The target was an EVE domain-containing protein. Its binding site consisted mostly of loops, and the binder was a 118-residue nanobody.

Target sequence: MTTIDVMTTADNSASSAAHRYWLMKSEPDECSIDDALAASGATVPWTGVRNYQARNFMRDEMRIGDGVLFYHSSCPEPGIAGIAEVASGTRTDPTQFDPQSPYVDPKSSPDKPRWLLLDVKALRKTRLLSLGELREHAELANLKVLQRGNRLSITEVDKVDWDCILNLLA

Starting nanobody: QVQLQESGGGLVQPGGSLRLSCIASGRTLSDYIMGWFRQVPGKERTFVSGISDDGDETYYVNSVKGRFTISRDRAKNTVYLQMNSLKPEDTAVYYCAAGKPLMPGGYWGQGTQVTVSS

The two are predicted to dock like this:
Amino acid sequence: MTTIDVMTTADNSASSAAHRYWLMKSEPDECSIDDALAASGATVPWTGVRNYQARNFMRDEMRIGDGVLFYHSSCPEPGIAGIAEVASGTRTDPTQFDPQSPYVDPKSSPDKPRWLLLDVKALRKTRLLSLGELREHAELANLKVLQRGNRLSITEVDKVDWDCILNLLA
Amino acid sequence: QVQLQESGGGLVQPGGSLRLSCIASGRTLSDYIMGWFRQVPGKERTFVSGISDDGDETYYVNSVKGRFTISRDRAKNTVYLQMNSLKPEDTAVYYCAAGKPLMPGGYWGQGTQVTVSS
């Protein structure tokens, strides 16, 4: 009880402080939280990111073990539908080199690929914390997904907002 | 059900201009990447132009750069391709496409014919 408390708290705090939190959008008709949980190892390759800021998050800031709010978007009931985590570092997204893909990028080259993907592991399905309900919580007013005009498929979630959301999901 | 509908194609003389439109229905596509592809009979569909999901980046195949301009109007759920200085080799069926992360096939329109007579 005595020595374990100090080391465990410091390690957990350092680990928690080192981890960051993200919200990642998926259309449930393409990949729902249920689909992600049913995938091999509950893990999906997050392909199709074509925004520099979102790509830079994946390349420079997201780390294995970071928390992820799995967000259902562009659907009748948008909102947070599950909890996931970053499960790999980045690698080349091959769809950028396929001339038949809507994701092709003629400015990209195999030597210096512009677009990356990483793996996301689904941890659990939650109750739906809908976009409407999120908007009703004044303490979440700065949550990026609620900002008018924000079109990013990956946004950072502050620890305060993460903790608030986890409490709402409890 | 997402549907993309192209319009604005037609017959035009070399050096002329056309403006293609792609109207989306069933869903707002304001946060999608959008693009134009074209297909000559007997050949594979090829990329022409694209616009990023936030609208800050546009992309063009070299053969159309400087002549074609892609743009979008989010209020109208519409993407445009302004085609200037048209050449006979621009003759094709033009397709609109849309995509988001985790959507490997994307959405595709039915196409609109552009014919540049020479």
């Amino acid at each position: 009880m005595t020595t374990i408390d100090v080391m465990t708290t410091a390690d957990n705090s350092a680990s928690s402080a080192a981890h960051r939190y993200w919200l990642m959008k998926s259309e449930p008709d393409e990949c729902s939280i249920d689909d992600a949980l049913a995938a091999s190892g509950a893990t999906v390759p997050w392909t199709g990111v074509r925004n520099y800021q979102a790509r830079n998050f994946m390349r420079d800031e997201m780390r294995i073990g970071d928390g992820v709010l799995f967000y259902h978007s562009s659907c009748p009931e948008p909102g947070i539908a599950g909890i996931a985590e970053v499960a790999s570092g980045t690698r080349t997204d091959p769809t950028q080199f396929d001339p038949q893909s809507p994701y092709v990028d003629p400015k990209s080259s195999p030597d210096k690929p512009r677009w990356l993907l990483l793996d996301v592991k689904a941890l659990r399905k939650t109750r739906l914390l809908s976009l409407g309900e999120l908007r009703e919580h004044a303490e979440l007013a700065n949550l990026k997904v609620l900002q008018r005009g924000n079109r990013l498929s990956i946004t950072e979630v502050d620890k305060v907002d993460w903790d608030c959301i986890l409490n709402l999901l409890a | 059900q997402v549907q993309l509908q192209e319009s604005g194609g037609g017959l035009v003389q070399p050096g002329g201009s056309l403006r293609l439109s792609c109207i989306a229905s069933g869903r707002t596509l304001s946060d999608y990447i959008m693009g134009w592809f074209r297909q000559v009979p007997g050949k594979e569909r090829t990329f022409v132009s694209g616009i990023s999901d936030d609208g800050d980046e546009t992309y063009y195949v070299n053969s159309v750069k400087g002549r074609f301009t892609i743009s979008r109007d989010r209020a109208k759920n519409t993407v445009y391709l302004q085609m200037n200085s048209l050449k006979p080799e621009d003759t094709a069926v033009y397709y609109c496409a849309a995509g988001k992360p985790l959507m490997p096939g994307g959405y595709w329109g039915q196409g609109t014919q552009v014919t540049v007579s020479s």

All complexes were modelled, so both the structures and the binding outcomes are predictions rather than measurements. Residues are numbered sequentially along each chain, not by an antibody scheme. Each trial was compared with the best design so far, called the parent sequence.

At the start, binder CDR3 residues K100 to M103 lay against target E27, E30, C31, W46 to V49 and Y103, while the binder framework covered the target loop around P102.

## Trial 1: T28N/Y59T

As a variant of the starting nanobody, T28N/Y59T was a stronger predicted binder and became the parent sequence. Binder position 28 in CDR1 made no lasting contact in either form, and T59 in CDR2 rested against target K107, as tyrosine had. Elsewhere, binder D54 gained contacts with target N51, R151 and L152, which may have helped, but neither swap could be credited alone.

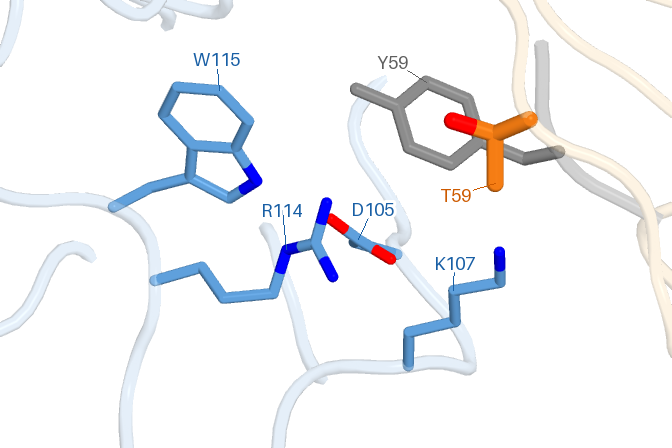
Y59T near target K107 and R114, with the old side chain gray, the new one orange and target residues blue. Dashes in these pictures mark polar contacts in a single prediction; some don't hold up in repeat predictions, and the text doesn't count them.

## Trial 2: Y32L/D54N

Relative to the parent sequence, Y32L/D54N made the nanobody a far poorer predicted binder. Binder Y32 had hydrogen-bonded to target E27, and binder D54 had lain against target R151 and L152. The variant could not be placed reliably, so the lost hydroxyl and negative charge were only possible causes.

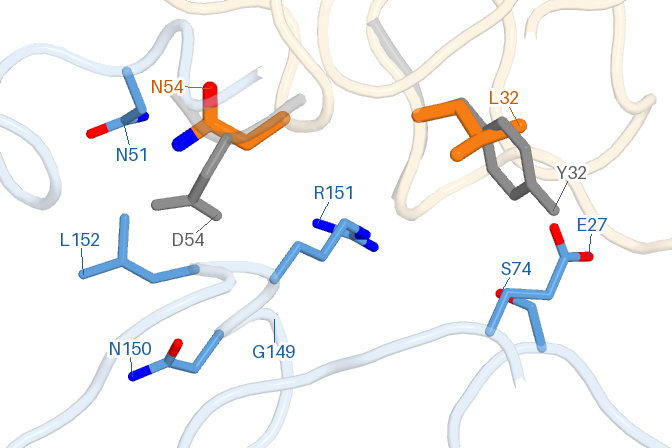
Y32L/D54N laid onto the parent pose, near target E27, N51, R151 and L152.

## Trial 3: D31Y/K100L

In the prediction, D31Y/K100L seemed to hurt binding severely. Binder D31 had touched target R151, and binder K100 had hydrogen-bonded to target S73 and S74. A leucine side chain cannot make such bonds, although no dependable complex emerged to show which swap mattered.

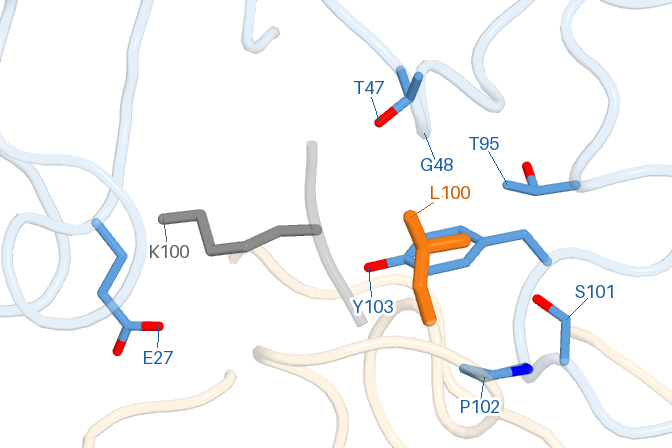
K100L laid onto the parent pose, near target E27, G48 and Y103.

## Trial 4: I33F

Swapped into the parent sequence, I33F did not appreciably alter predicted binding and was not kept. This CDR1 residue retained its contacts with target R50 and Y103 and added target P102, while binder R45 lost a backbone hydrogen bond to target Q100. The site apparently had room for a ring without rewarding it.

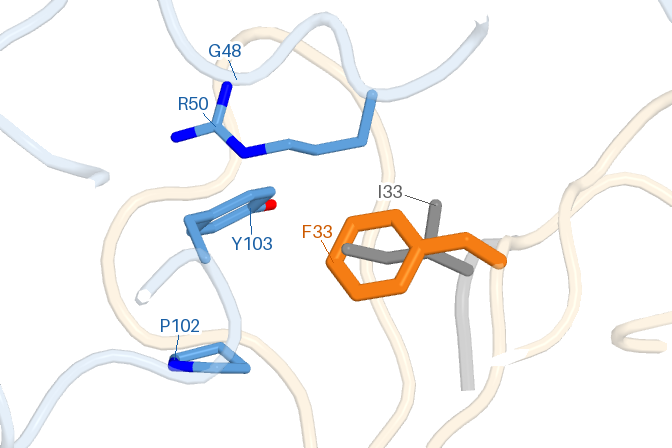
I33F beside target R50, P102 and Y103.

## Trial 5: K100G

K100G appeared highly detrimental to predicted binding. Glycine kept the backbone hydrogen bond to target Y103 but lost the side-chain bonds to target S73 and S74, and binder D54 also lost its contacts. This single swap suggested that the lysine side chain mattered, although glycine may also have loosened CDR3.

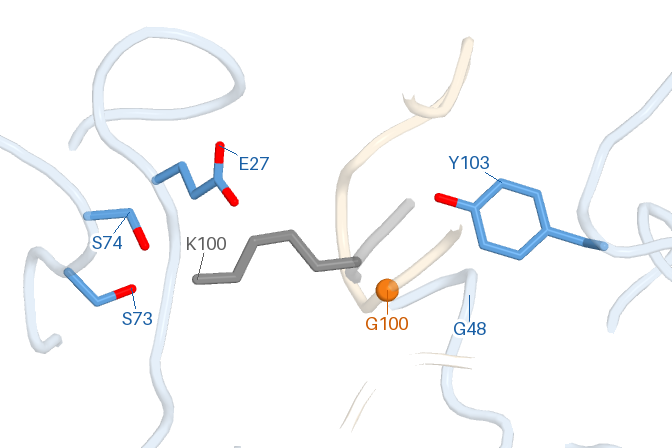
K100G near target E27, S73, S74 and Y103.

## Trial 6: P104R

The P104R variant was predicted to be a weaker binder than the parent sequence. Binder P104 had only grazed target E30 and S101 to Y103, and arginine brushed E30 alone, forming no salt bridge. Binder D54 again lost its contacts. Proline may have served mainly to hold CDR3 in shape.

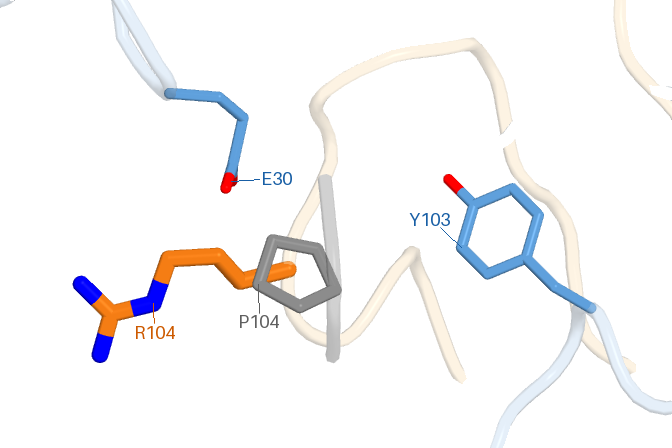
P104R near target E30 and Y103.

## Trial 7: D31Q/M103N

Compared with the parent sequence, D31Q/M103N gave a much poorer predicted binder. Binder D31 had contacted target R151, while binder M103 had lain along target E27 and E30, its backbone bonded to target Y103. The shorter, polar asparagine may have covered that surface badly, but the variant's placement was uncertain and neither swap was isolated.

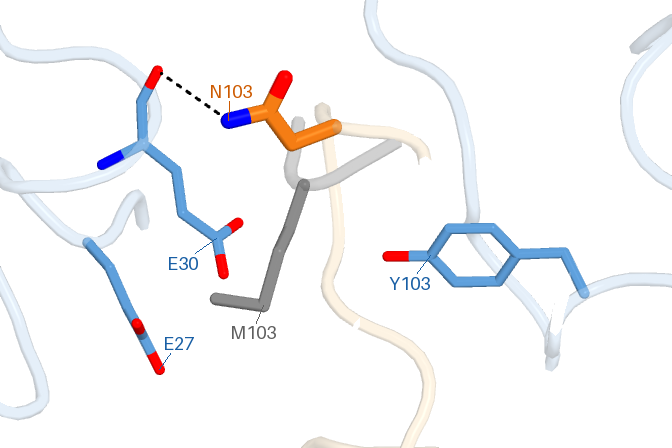
M103N near target E27, E30 and Y103.

## Trial 8: D31S/L102D

D31S/L102D seemed to hurt modelled binding badly. Binder D31 had met target R151, and binder L102 had nestled against target C31 and W46. Burying a carboxylate among those nonpolar groups would probably be costly, though there was no trustworthy complex to support this or to exclude an effect of D31S.

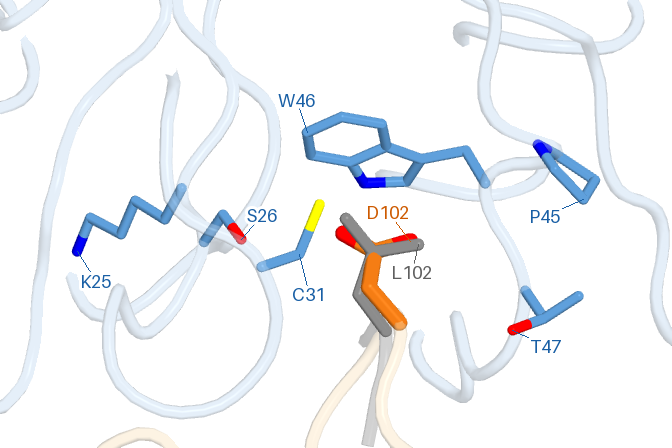
L102D laid onto the parent pose, near target C31, W46 and T47.

## Trial 9: L102F

Introduced into the parent sequence, L102F greatly impaired predicted binding. Phenylalanine preserved leucine's contacts, including the backbone hydrogen bond with target T47, and also reached target S26, V44 and P45. However, binder D54 lost its contacts. The rigid ring may have been too bulky to enter this pocket without shifting the binder.

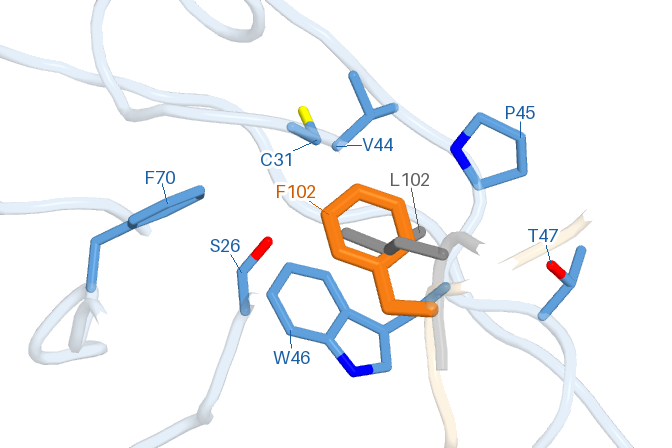
L102F among target S26, C31, V44, P45 and W46.

## Trial 10: P104S

P104S appeared detrimental to computed binding. Like arginine, serine retained only a glancing contact with target E30, and binder M103 no longer rested on target E27. Losses with two such different replacements pointed to proline's constraint on the backbone as the useful property.

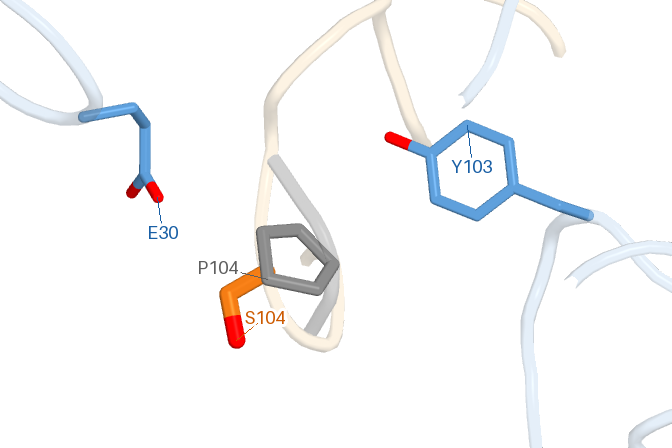
P104S near target E30 and Y103.

## Trial 11: S52N/L102M

The S52N/L102M variant was a stronger predicted binder and became the parent sequence. Binder position 52 only skimmed target R50 before and after. Binder M102 kept leucine's contacts and added target S26 and V44, perhaps because a flexible chain could fit where a ring fitted poorly.

CDR2 contacts also shifted. Binder E57 gained a hydrogen bond to target Y52 and a salt bridge with target K107, while binder D53 and D54 lost hydrogen bonds to target N51. The gain could not be assigned to either swap alone.

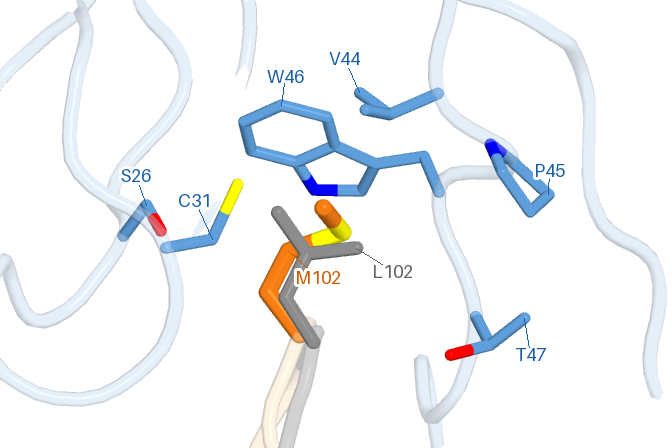
L102M among target S26, C31, V44 and W46.

## Trial 12: S30R/D54Y

Relative to the parent sequence, S30R/D54Y gave a roughly equivalent predicted binder and was not kept. Binder S30 had grazed target R151, and arginine put a like charge there, though binder D31 gained a salt bridge to the same residue. Binder position 54 traded its contacts with target N51 and Y52 for faint ones with N51 and L152. These effects may have cancelled.

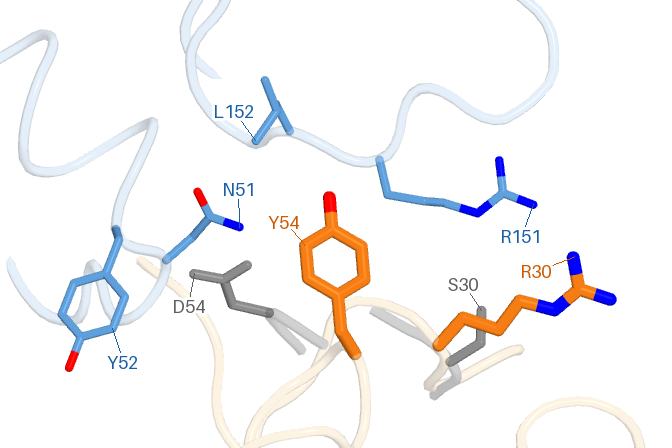
S30R/D54Y near target N51, Y52, R151 and L152.

## Trial 13: R27E/M103Q

R27E/M103Q seemed to hurt predicted binding sharply. Binder R27 had formed salt bridges with target E27 and D29, which would be expected to repel glutamate. Glutamine also put a polar group where binder M103 had covered target E27 and E30. No reliable pose was obtained, and either swap could have been responsible.

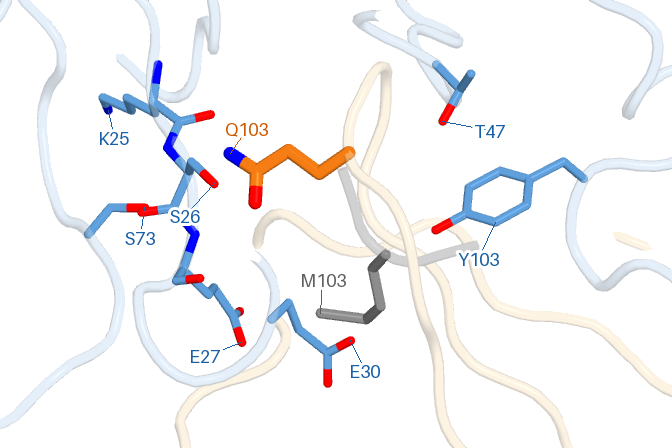
M103Q laid onto the parent pose, near target E27, E30 and Y103.

## Trial 14: Y32N/K100L

Swapped into the parent sequence, Y32N/K100L severely impaired predicted binding. Both original side chains had engaged target E27, binder Y32 through a hydrogen bond and binder K100 through a salt bridge. The lysine had also bonded to target S74. Loss of this polar network was a plausible cause, although the variant's position remained unresolved.

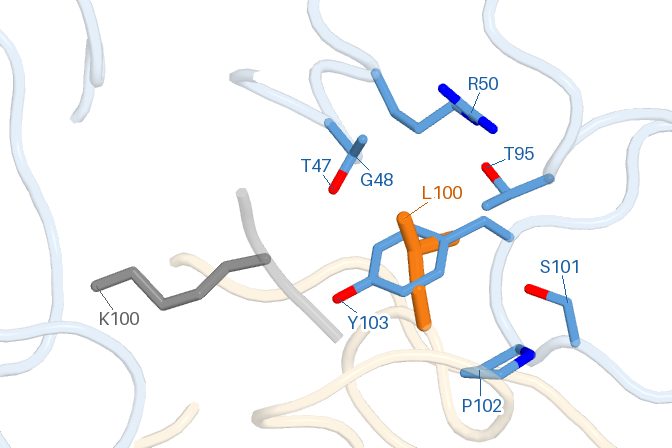
K100L laid onto the parent pose, near target G48, R50 and Y103.

## Trial 15: Y107A

Y107A appeared beneficial to predicted binding and was kept. Binder Y107 in CDR3 had hydrogen-bonded to target E27, whereas alanine made no persistent contact. Binder D31, D54 and M103 also lost some packing, so the contacts did not explain the improvement.

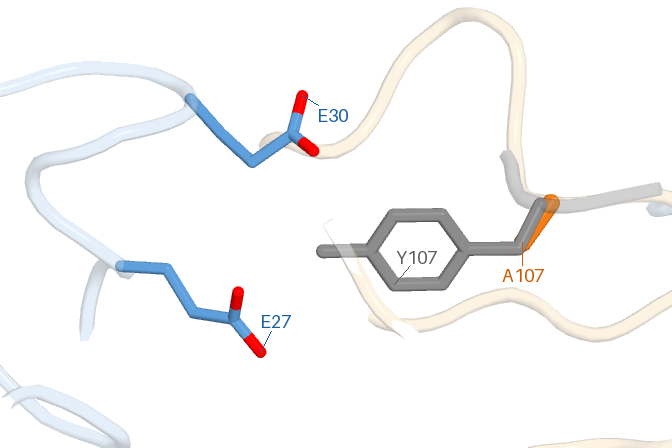
Y107A near target E27 and E30.

## Final design

The best design carried T28N/S52N/Y59T/L102M/Y107A. It was predicted to bind far better than the starting nanobody, with a confidently modelled interface.

Final sequence: QVQLQESGGGLVQPGGSLRLSCIASGRNLSDYIMGWFRQVPGKERTFVSGINDDGDETTYVNSVKGRFTISRDRAKNTVYLQMNSLKPEDTAVYYCAAGKPMMPGGAWGQGTQVTVSS

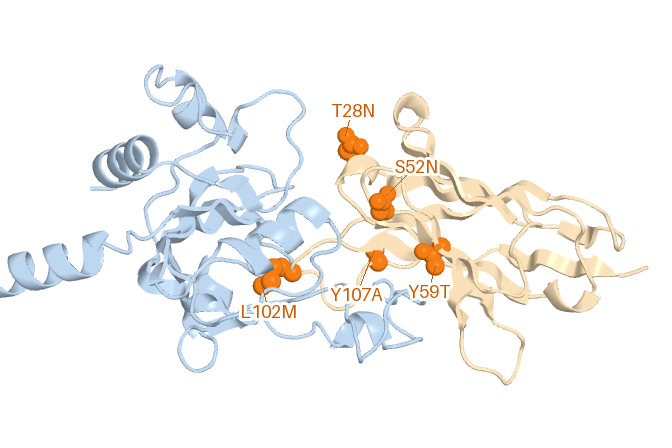
The final complex, with the target pale blue, the binder pale orange and side chains that differ from the start as orange spheres.

## What the predictions favored

The predictions favored an interface centred on CDR3. Binder K100 supplied a long, positive side chain for target E27 and S74, supported by the bond from binder Y32 to target E27. Binder position 102 suited a flexible, nonpolar residue, methionine or leucine, against target C31 and W46. The best design also had methionine at 103, proline at 104 and a small side chain at 107.

Around this core, binder I33 met target R50 and Y103, and the framework aromatics F37, F47 and W108 covered target P102, V104 and P106. Binder E57 paired with target K107 and R114, although neither it nor the framework was varied.

The clearest changes to avoid in the binder were removing the K100 side chain, placing phenylalanine at 102 and replacing P104. Paired swaps also argued, less directly, against acids at 27 or 102, polar amides at 103 and loss of Y32.